Q: How does an antibody grip a small helical surface where lysines and carboxylates crowd around a few hydrophobic side chains? The target is an HTH cro/C1-type domain-containing protein, and the binder is an Fv.

Target: MNLEKSFRIALATKGISKQDLADKMKCTGAYITQISKGGSMSVGKLQQVCKVIDYKVWEFIKLGEE

Starting Fv: VH: QVQLQESGPGLVKPSETLSLTCTVSGGSISLSSYYWGWIRQPPGKGLEWIGSIFNGETTNYNPSLKSRVTISVDTSKNQFSLKMNSMTAADTAVYYCARYSRFSPSSSILYTGLGLDYWGQGTLVTVSS VL: QSALTQPPSVSGAPGQRVAISCTGSSANIGARTRVHWYQQLPRTAPKLLIYGNSNRPSGVPDRFSGSQSGTSASLVITGLQPEDEADYFCQSIDVYKASTVFGTGTKVTVL

Co-folded model of the target and the binder:
Amino acid sequence: MNLEKSFRIALATKGISKQDLADKMKCTGAYITQISKGGSMSVGKLQQVCKVIDYKVWEFIKLGEE
Amino acid sequence: QVQLQESGPGLVKPSETLSLTCTVSGGSISLSSYYWGWIRQPPGKGLEWIGSIFNGETTNYNPSLKSRVTISVDTSKNQFSLKMNSMTAADTAVYYCARYSRFSPSSSILYTGLGLDYWGQGTLVTVSS
Amino acid sequence: QSALTQPPSVSGAPGQRVAISCTGSSANIGARTRVHWYQQLPRTAPKLLIYGNSNRPSGVPDRFSGSQSGTSASLVITGLQPEDEADYFCQSIDVYKASTVFGTGTKVTVL
Repeated sequence: MNLEKSFRIALATKGISKQDLADKMKCTGAYITQISKGGSMSVGKLQQVCKVIDYKVWEFIKLGEE
Repeated sequence: QVQLQESGPGLVKPSETLSLTCTVSGGSISLSSYYWGWIRQPPGKGLEWIGSIFNGETTNYNPSLKSRVTISVDTSKNQFSLKMNSMTAADTAVYYCARYSRFSPSSSILYTGLGLDYWGQGTLVTVSS
Repeated sequence: QSALTQPPSVSGAPGQRVAISCTGSSANIGARTRVHWYQQLPRTAPKLLIYGNSNRPSGVPDRFSGSQSGTSASLVITGLQPEDEADYFCQSIDVYKASTVFGTGTKVTVL
């Protein structure tokens, strides 16, 4: 599972900045940067990210696996 | 409102580096949450995406060009730029800069759909000795 | 191949209806991405004609309409006018390559 790649592809595909995501999720840009680089993240947070950017969790994970 | 204008040399020698700049007016690159792109069109042919950038943070490139392309932002001049190494005759094209649109389909979903809503007029780059 | 497939040309008489197909794959149109359309008049930059599958920007006549189904999209021009003679390109995103992908282009000829 390569979540760093999943984040890079998903944000680029949707035209969403890390700051946009941070604002919507009411968290810091630093936190978004941490998780986007493969930092630890709960399953619940992953589900929240995917809901906001309009991906199913399995679709999002698959972006990083190609 | 927002206007984009390409600038740079119209003639480049084979093996040299192309350097183009897109100047944005009527809006701020640093204050916006838009992606910015470079697209080219060989004479009489279709459109080919080169790459995109967001405020210097995220850069995506066409995989077939990635090894020789760099896109960058100069926020102080409100510009973004294209550098393409090792030019050949096959790189002769009109080069466009453009802005990706933003569309939010609901309050719960942040963003979808990236059309290119503003384009520069294009600049012809010819690769010839 | 990363391009979306379009017919090379379509034609119609003034007042007629023409349709332009845009065929992609599960990696782009079929991956819940949106399809956008551009009109390119001779010797000009492309202009956004349809965005987000079916939305018209301000100033685009309602005789232009777009739709998407499965891995394909369609642009329809009704009431064809001489000024509609142009090249038309569809565009989407390849979600695995994080790449903007354009269609191969369609020349519309008004007879």

A: It has to accommodate both charges, since burying either without a partner is costly. All structures and binding changes here are computed predictions, unconfirmed by measurement. Numbering is sequential along each chain; binder residues carry VH or VL, and unprefixed residues are the target's.

Q: VH Y111 rests against K14 and I16. Does VH Y111→Q hold the target more firmly than the starting design, our incumbent?

A: No, about as firmly, by prediction, so the incumbent stays. Glutamine only grazes K14 and D54, and VL V95 leaves L63, but VH T112 gains hydrogen bonds to the K14 and G15 backbone, perhaps compensating.

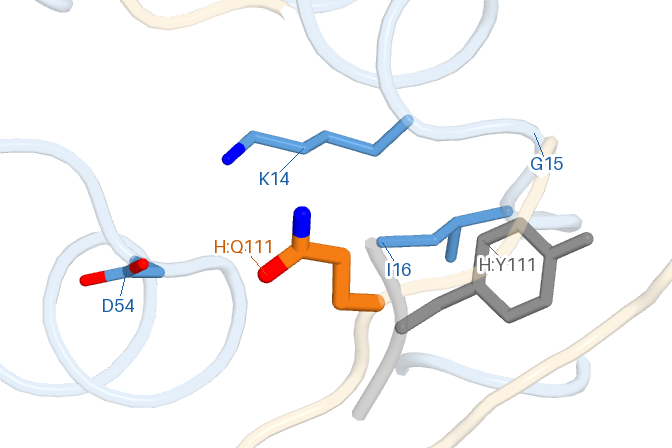
VH Y111→Q near K14, I16 and D54, with the old side chain gray, the new one orange and target residues blue. Throughout, dashed lines are the polar contacts of just the one model drawn; the description keeps to bonds found in a majority of the models.

Q: VH I109 touches D54, and VH L114 covers K14 and G15. Could VH I109→L/VH L114→I weaken the interaction?

A: Yes, it likely does, and the pair is dropped. No reliable pose emerges to show which mutation is responsible.

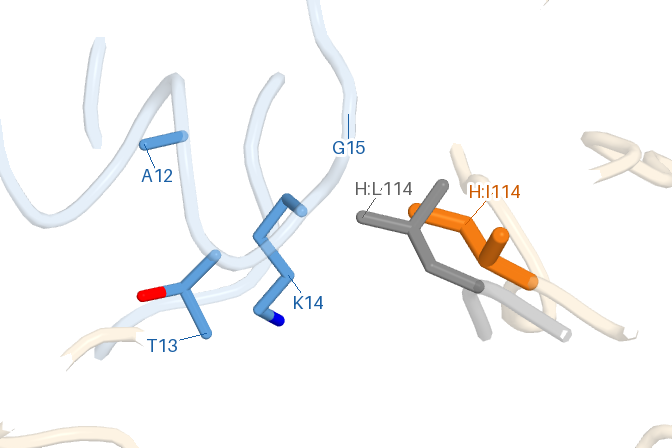
VH L114→I beside T13, K14 and G15.

Q: The backbone of VH S107 hydrogen-bonds to K24. Would VH S107→R make binding worse or better?

A: Neither, as modelled, so serine stays. The same bond persists, presumably because it needs no particular side chain.

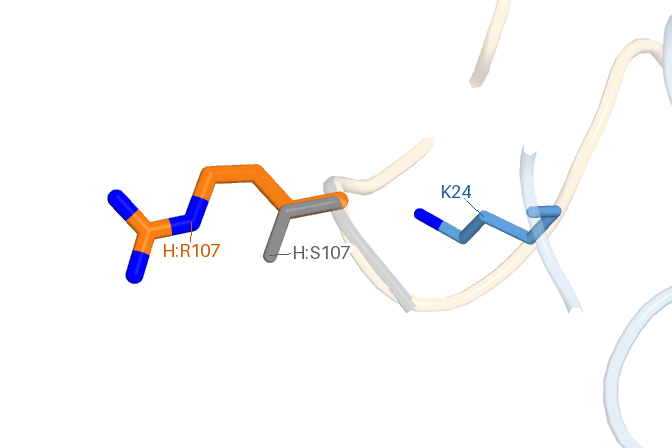
VH S107→R beside K24.

Q: VH S33, in CDR-H1, just reaches D20. With VH S33→R, would the Fv hold on more firmly?

A: Yes, the predicted grip is firmer, and this becomes the incumbent. Arginine lies against Q19 and forms salt bridges with D20 and D23, its length and charge apparently suiting this acidic patch. Elsewhere, VH T58 and VH N60 engage R8, while VH I109 and VH L110 lose some packing.

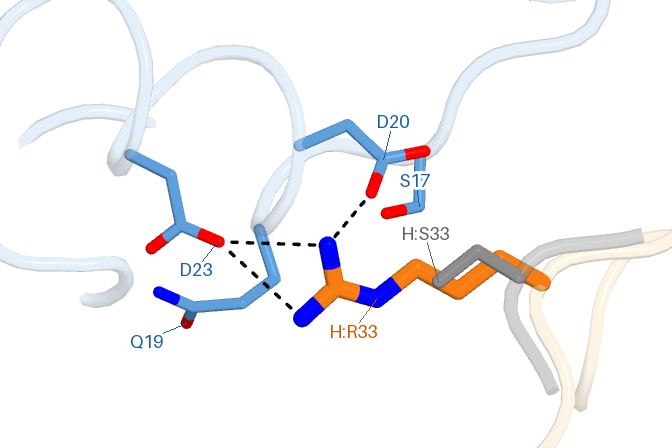
VH S33→R near Q19, D20 and D23.

Q: VH Y35 contacts A12 and G15 and hydrogen-bonds to the I16 backbone; VH Y111 now skims T13 and K14. Does VH Y35→R/VH Y111→L bind more firmly than the incumbent?

A: No, less firmly in the prediction, with no dependable pose, so it is discarded. Losing the well-seated ring of VH Y35 is a plausible cause, but the mutations are not separated.

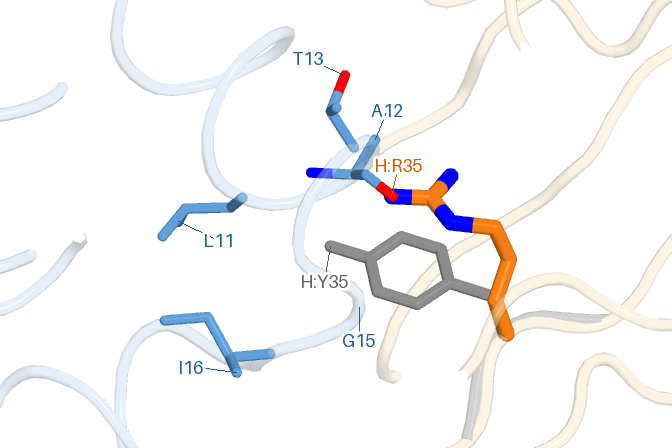
VH Y35→R laid onto the incumbent's pose, near A12, G15 and I16.

Q: VL I93, in CDR-L3, sits against T13. Could VL I93→N weaken binding?

A: Yes, weakening is expected, so isoleucine stays. The mutant cannot be placed with confidence; a polar amide may be a poor substitute for hydrocarbon against threonine's methyl group.

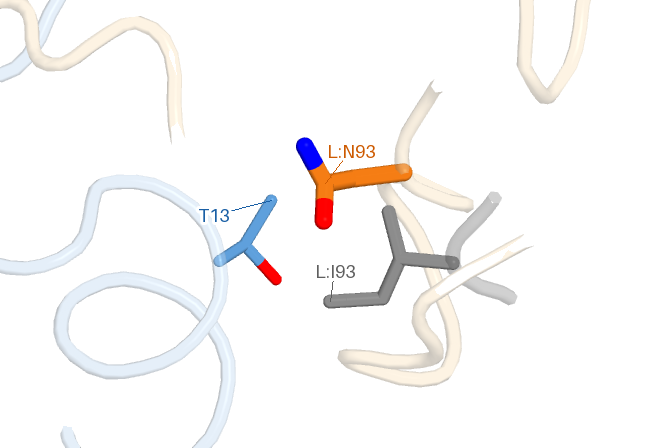
VL I93→N beside T13.

Q: VH T112 only brushes T13 and K14. Would VH T112→A be worse or better?

A: Worse, by computation, with an uncertain pose, and threonine is retained. Such light contacts don't explain the loss, though the hydroxyl might help organize CDR-H3.

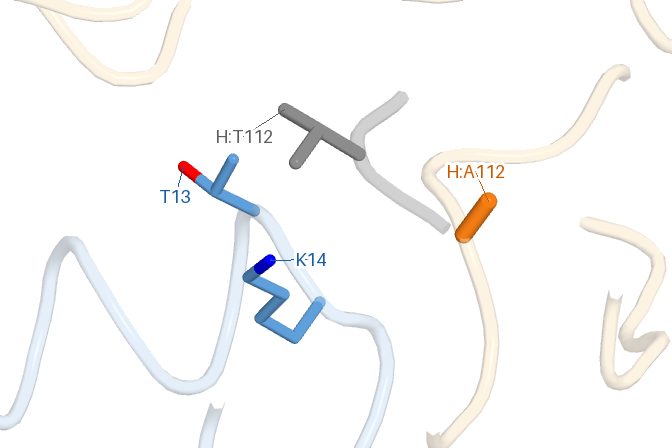
VH T112→A laid onto the incumbent's pose, near T13 and K14.

Q: VL V95 makes glancing contact with I9, T13 and L63. With VL V95→R, would the hold be firmer?

A: Yes, firmer as modelled, making this the incumbent. Arginine forms a salt bridge with E59, hydrogen-bonds to the D54 backbone, and meets Y55 through packing and a backbone hydrogen bond. VL R32 also pairs with D54. These gains seem to outweigh the like charge of nearby K14.

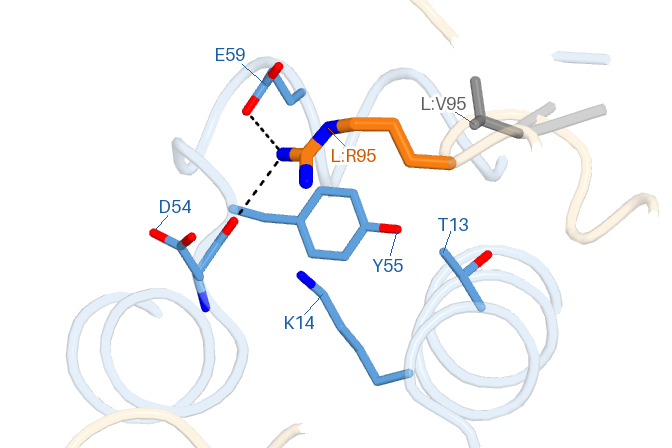
VL V95→R near K14, D54, Y55 and E59.

Q: VH L110 contacts I16, D20 and V52, bonding backbone to backbone with V52, while VH Y111 leans on K14. Does VH L110→I/VH Y111→T leave the target more firmly bound?

A: Yes, according to the prediction, and both carry forward. Isoleucine keeps the V52 bond, adds a backbone hydrogen bond to K14, and nestles among K14, I16 and K24. Threonine hardly reaches K14 and D54. These beta-branched residues may steady the loop, but neither earns the credit alone.

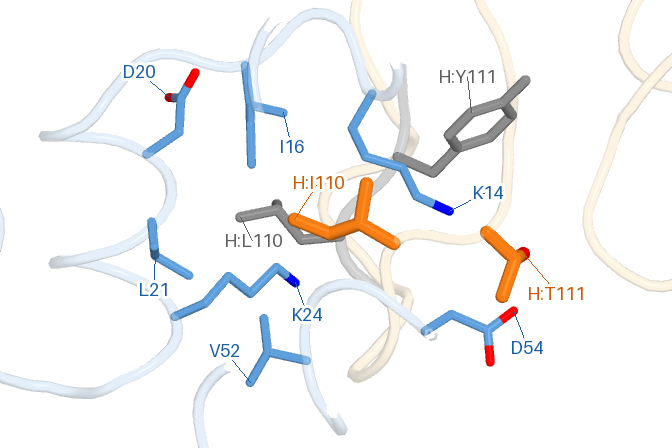
VH L110→I/VH Y111→T near K14, I16, K24, V52 and D54.

Q: VH L114 now lies on G15. Could VH L114→P weaken the interaction?

A: Unlikely; it is predicted to strengthen it, and joins the incumbent. Proline covers both K14 and G15, while VH T111 gains hydrogen bonds to K14 and D54. The ring may fix CDR-H3 in a shape that fits this turn of the target.

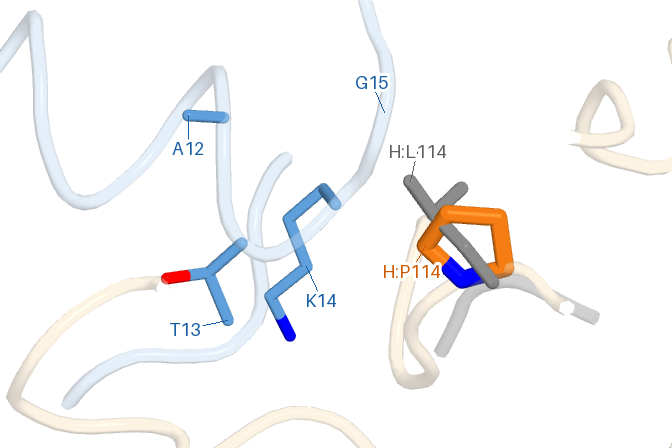
VH L114→P beside T13, K14 and G15.

Q: VH I109 rests on D54. Would VH I109→Y make binding worse or better?

A: Neither, in the model, so the incumbent stands. Tyrosine lies against K51 and V52 instead, and VH T111 loses its bond to D54, which looks like an even trade.

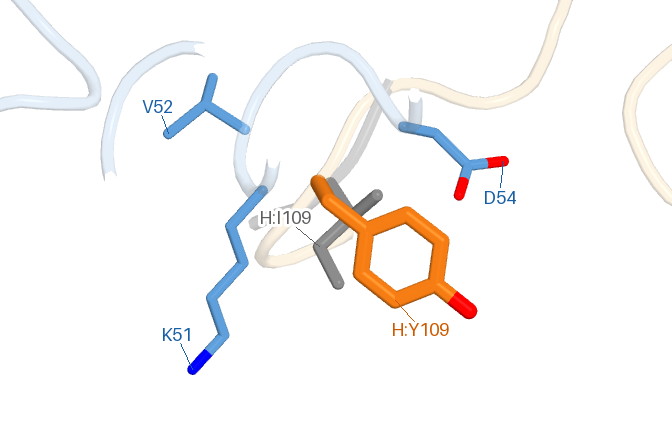
VH I109→Y near K51, V52 and D54.

Q: With VH I109→R at that same D54 contact, would the Fv hold more firmly?

A: No, the computed hold is about the same, and isoleucine stays. Arginine touches K51 and forms a salt bridge with D54, but again VH T111 loses its bond there. The charge pair may only repay that loss and the cost of shedding water.

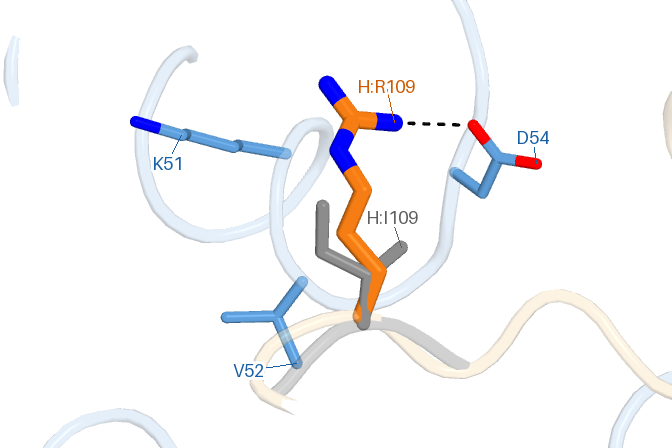
VH I109→R near K51, V52 and D54.

Q: VH L31 and VH Y100 have no lasting target contact, whereas VH F103 covers I16, D20 and K24. Does VH L31→S/VH Y100→R/VH F103→Y bind more firmly than the incumbent?

A: No, far less firmly by prediction, and it is rejected. Serine remains unengaged, arginine hydrogen-bonds to the G15 backbone, and tyrosine keeps D20 and K24 but not I16. The pose shifts and VH R33 loses its salt bridges to D20 and D23, probably a heavy cost.

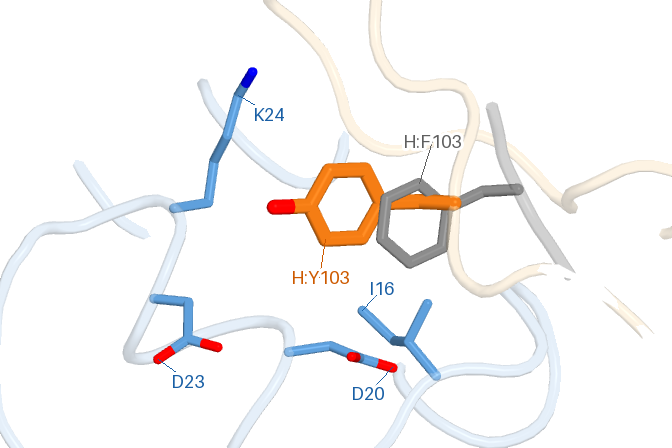
VH F103→Y near I16, D20, D23 and K24.

Q: Could VH Y100→R alone weaken binding, given that the tyrosine makes no steady contact?

A: Yes, a large loss is predicted, so tyrosine stays. Arginine again reaches the G15 backbone, the pose moves, and the VH R33 salt bridges vanish. New hydrogen bonds from VH Y35 to S17 and D20 apparently cannot compensate. This mutation suffices for the damage, perhaps because the tyrosine supports the binding loops.

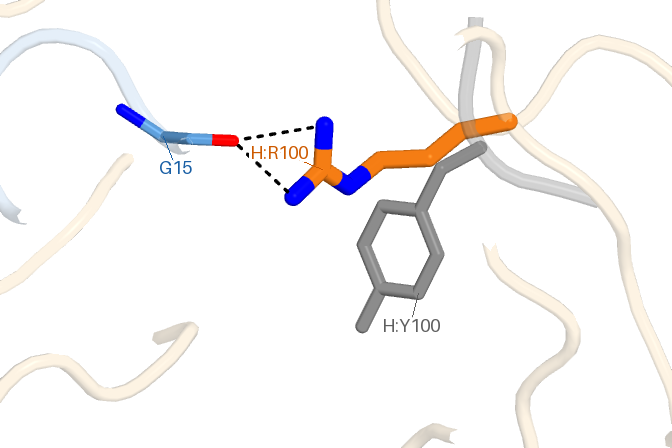
VH Y100→R near G15, with the incumbent laid onto the mutant's pose.

Q: VL Y96 hydrogen-bonds to E59 and touches L63. Would VL Y96→F be worse or better?

A: Neither, as computed, and it is not adopted. Phenylalanine lies against both E59 and L63, suggesting that the hydroxyl adds little.

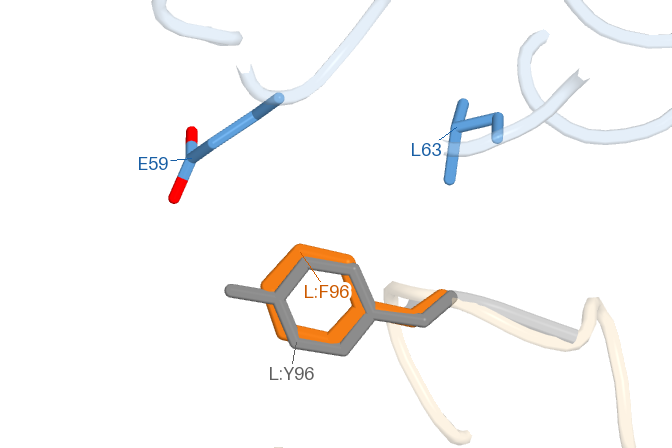
VL Y96→F beside E59 and L63.

Q: VH T112 now just grazes K14. With VH T112→S, would the grip be firmer?

A: No, it is expected to stay similar, so threonine remains. Serine also grazes K14, and VH I110 loses contact with K24. Since alanine fares worse, albeit in an earlier incumbent, the hydroxyl may matter more than the methyl.

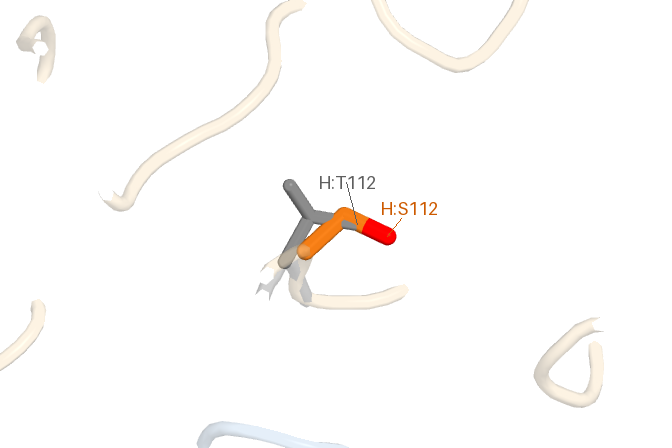
VH T112→S, with no target residue close enough to be drawn.

Q: Only faint contacts link VH S108 to K24 and V52, VH G113 to T13 and K14, and VL K97 to I9. Does VH S108→G/VH G113→I/VL K97→T leave the target more firmly bound?

A: Yes, more firmly in the prediction, and all are kept. The new isoleucine presses against K14, while the glycine and threonine remain marginal. VH I109 gains K51, though VH T111 loses its bonds to K14 and D54. Added hydrocarbon contact with the lysines may help, but no mutation is isolated.

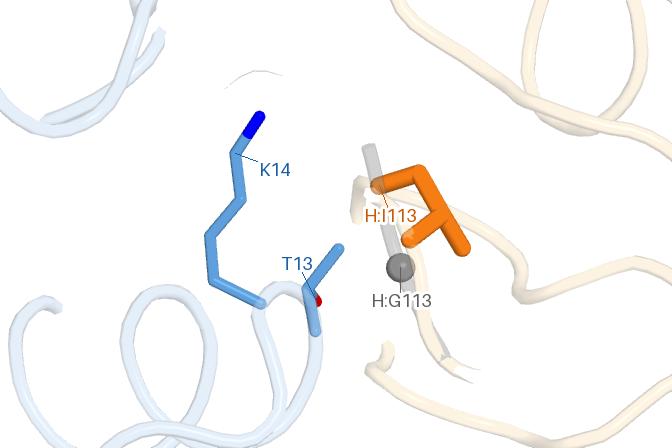
VH G113→I beside T13 and K14.

Q: Which design is best overall?

A: This last incumbent, predicted to bind far better than the start, with a confidently modelled interface. It carries VH S33→R/VH S108→G/VH L110→I/VH Y111→T/VH G113→I/VH L114→P/VL V95→R/VL K97→T.

Final Fv: VH: QVQLQESGPGLVKPSETLSLTCTVSGGSISLSRYYWGWIRQPPGKGLEWIGSIFNGETTNYNPSLKSRVTISVDTSKNQFSLKMNSMTAADTAVYYCARYSRFSPSSGIITTIPGLDYWGQGTLVTVSS VL: QSALTQPPSVSGAPGQRVAISCTGSSANIGARTRVHWYQQLPRTAPKLLIYGNSNRPSGVPDRFSGSQSGTSASLVITGLQPEDEADYFCQSIDRYTASTVFGTGTKVTVL

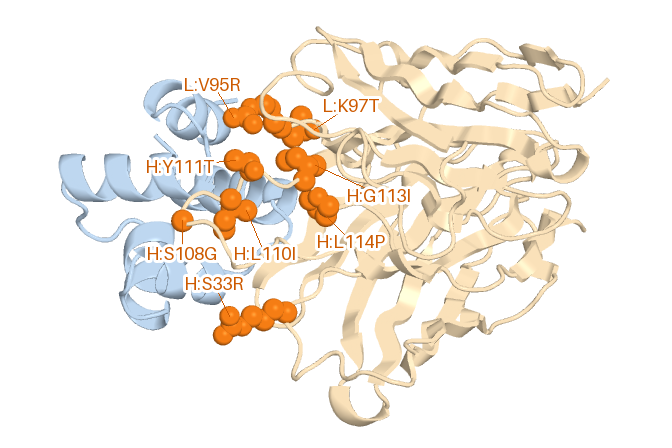
The final complex, with the target pale blue, the binder pale orange and side chains that differ from the start as orange spheres.

Q: What does this target want from a binder?

A: The predictions favor arginines facing its acidic patches: VH R33 and VH R102 at D20, the former also reaching D23, and VL R32 and VL R95 around D54 and E59. Between those patches, they favor nonpolar side chains over the stretch from T13 to I16, supplied by VL I93, VH F103, VH I110, VH I113 and VH P114. VH Y35 adds a ring there and a hydrogen bond to the I16 backbone, while the VH I110 backbone pairs with that of V52.

VH positions 107, 109 and 111 appear to allow some variety, and VL 96 manages with a plain aromatic ring. The predictions disfavor asparagine at VL 93, loss of the hydroxyl at VH 112, and especially arginine at VH 100. Positive charge seems to pay where it reaches carboxylates without displacing the bonds already holding them.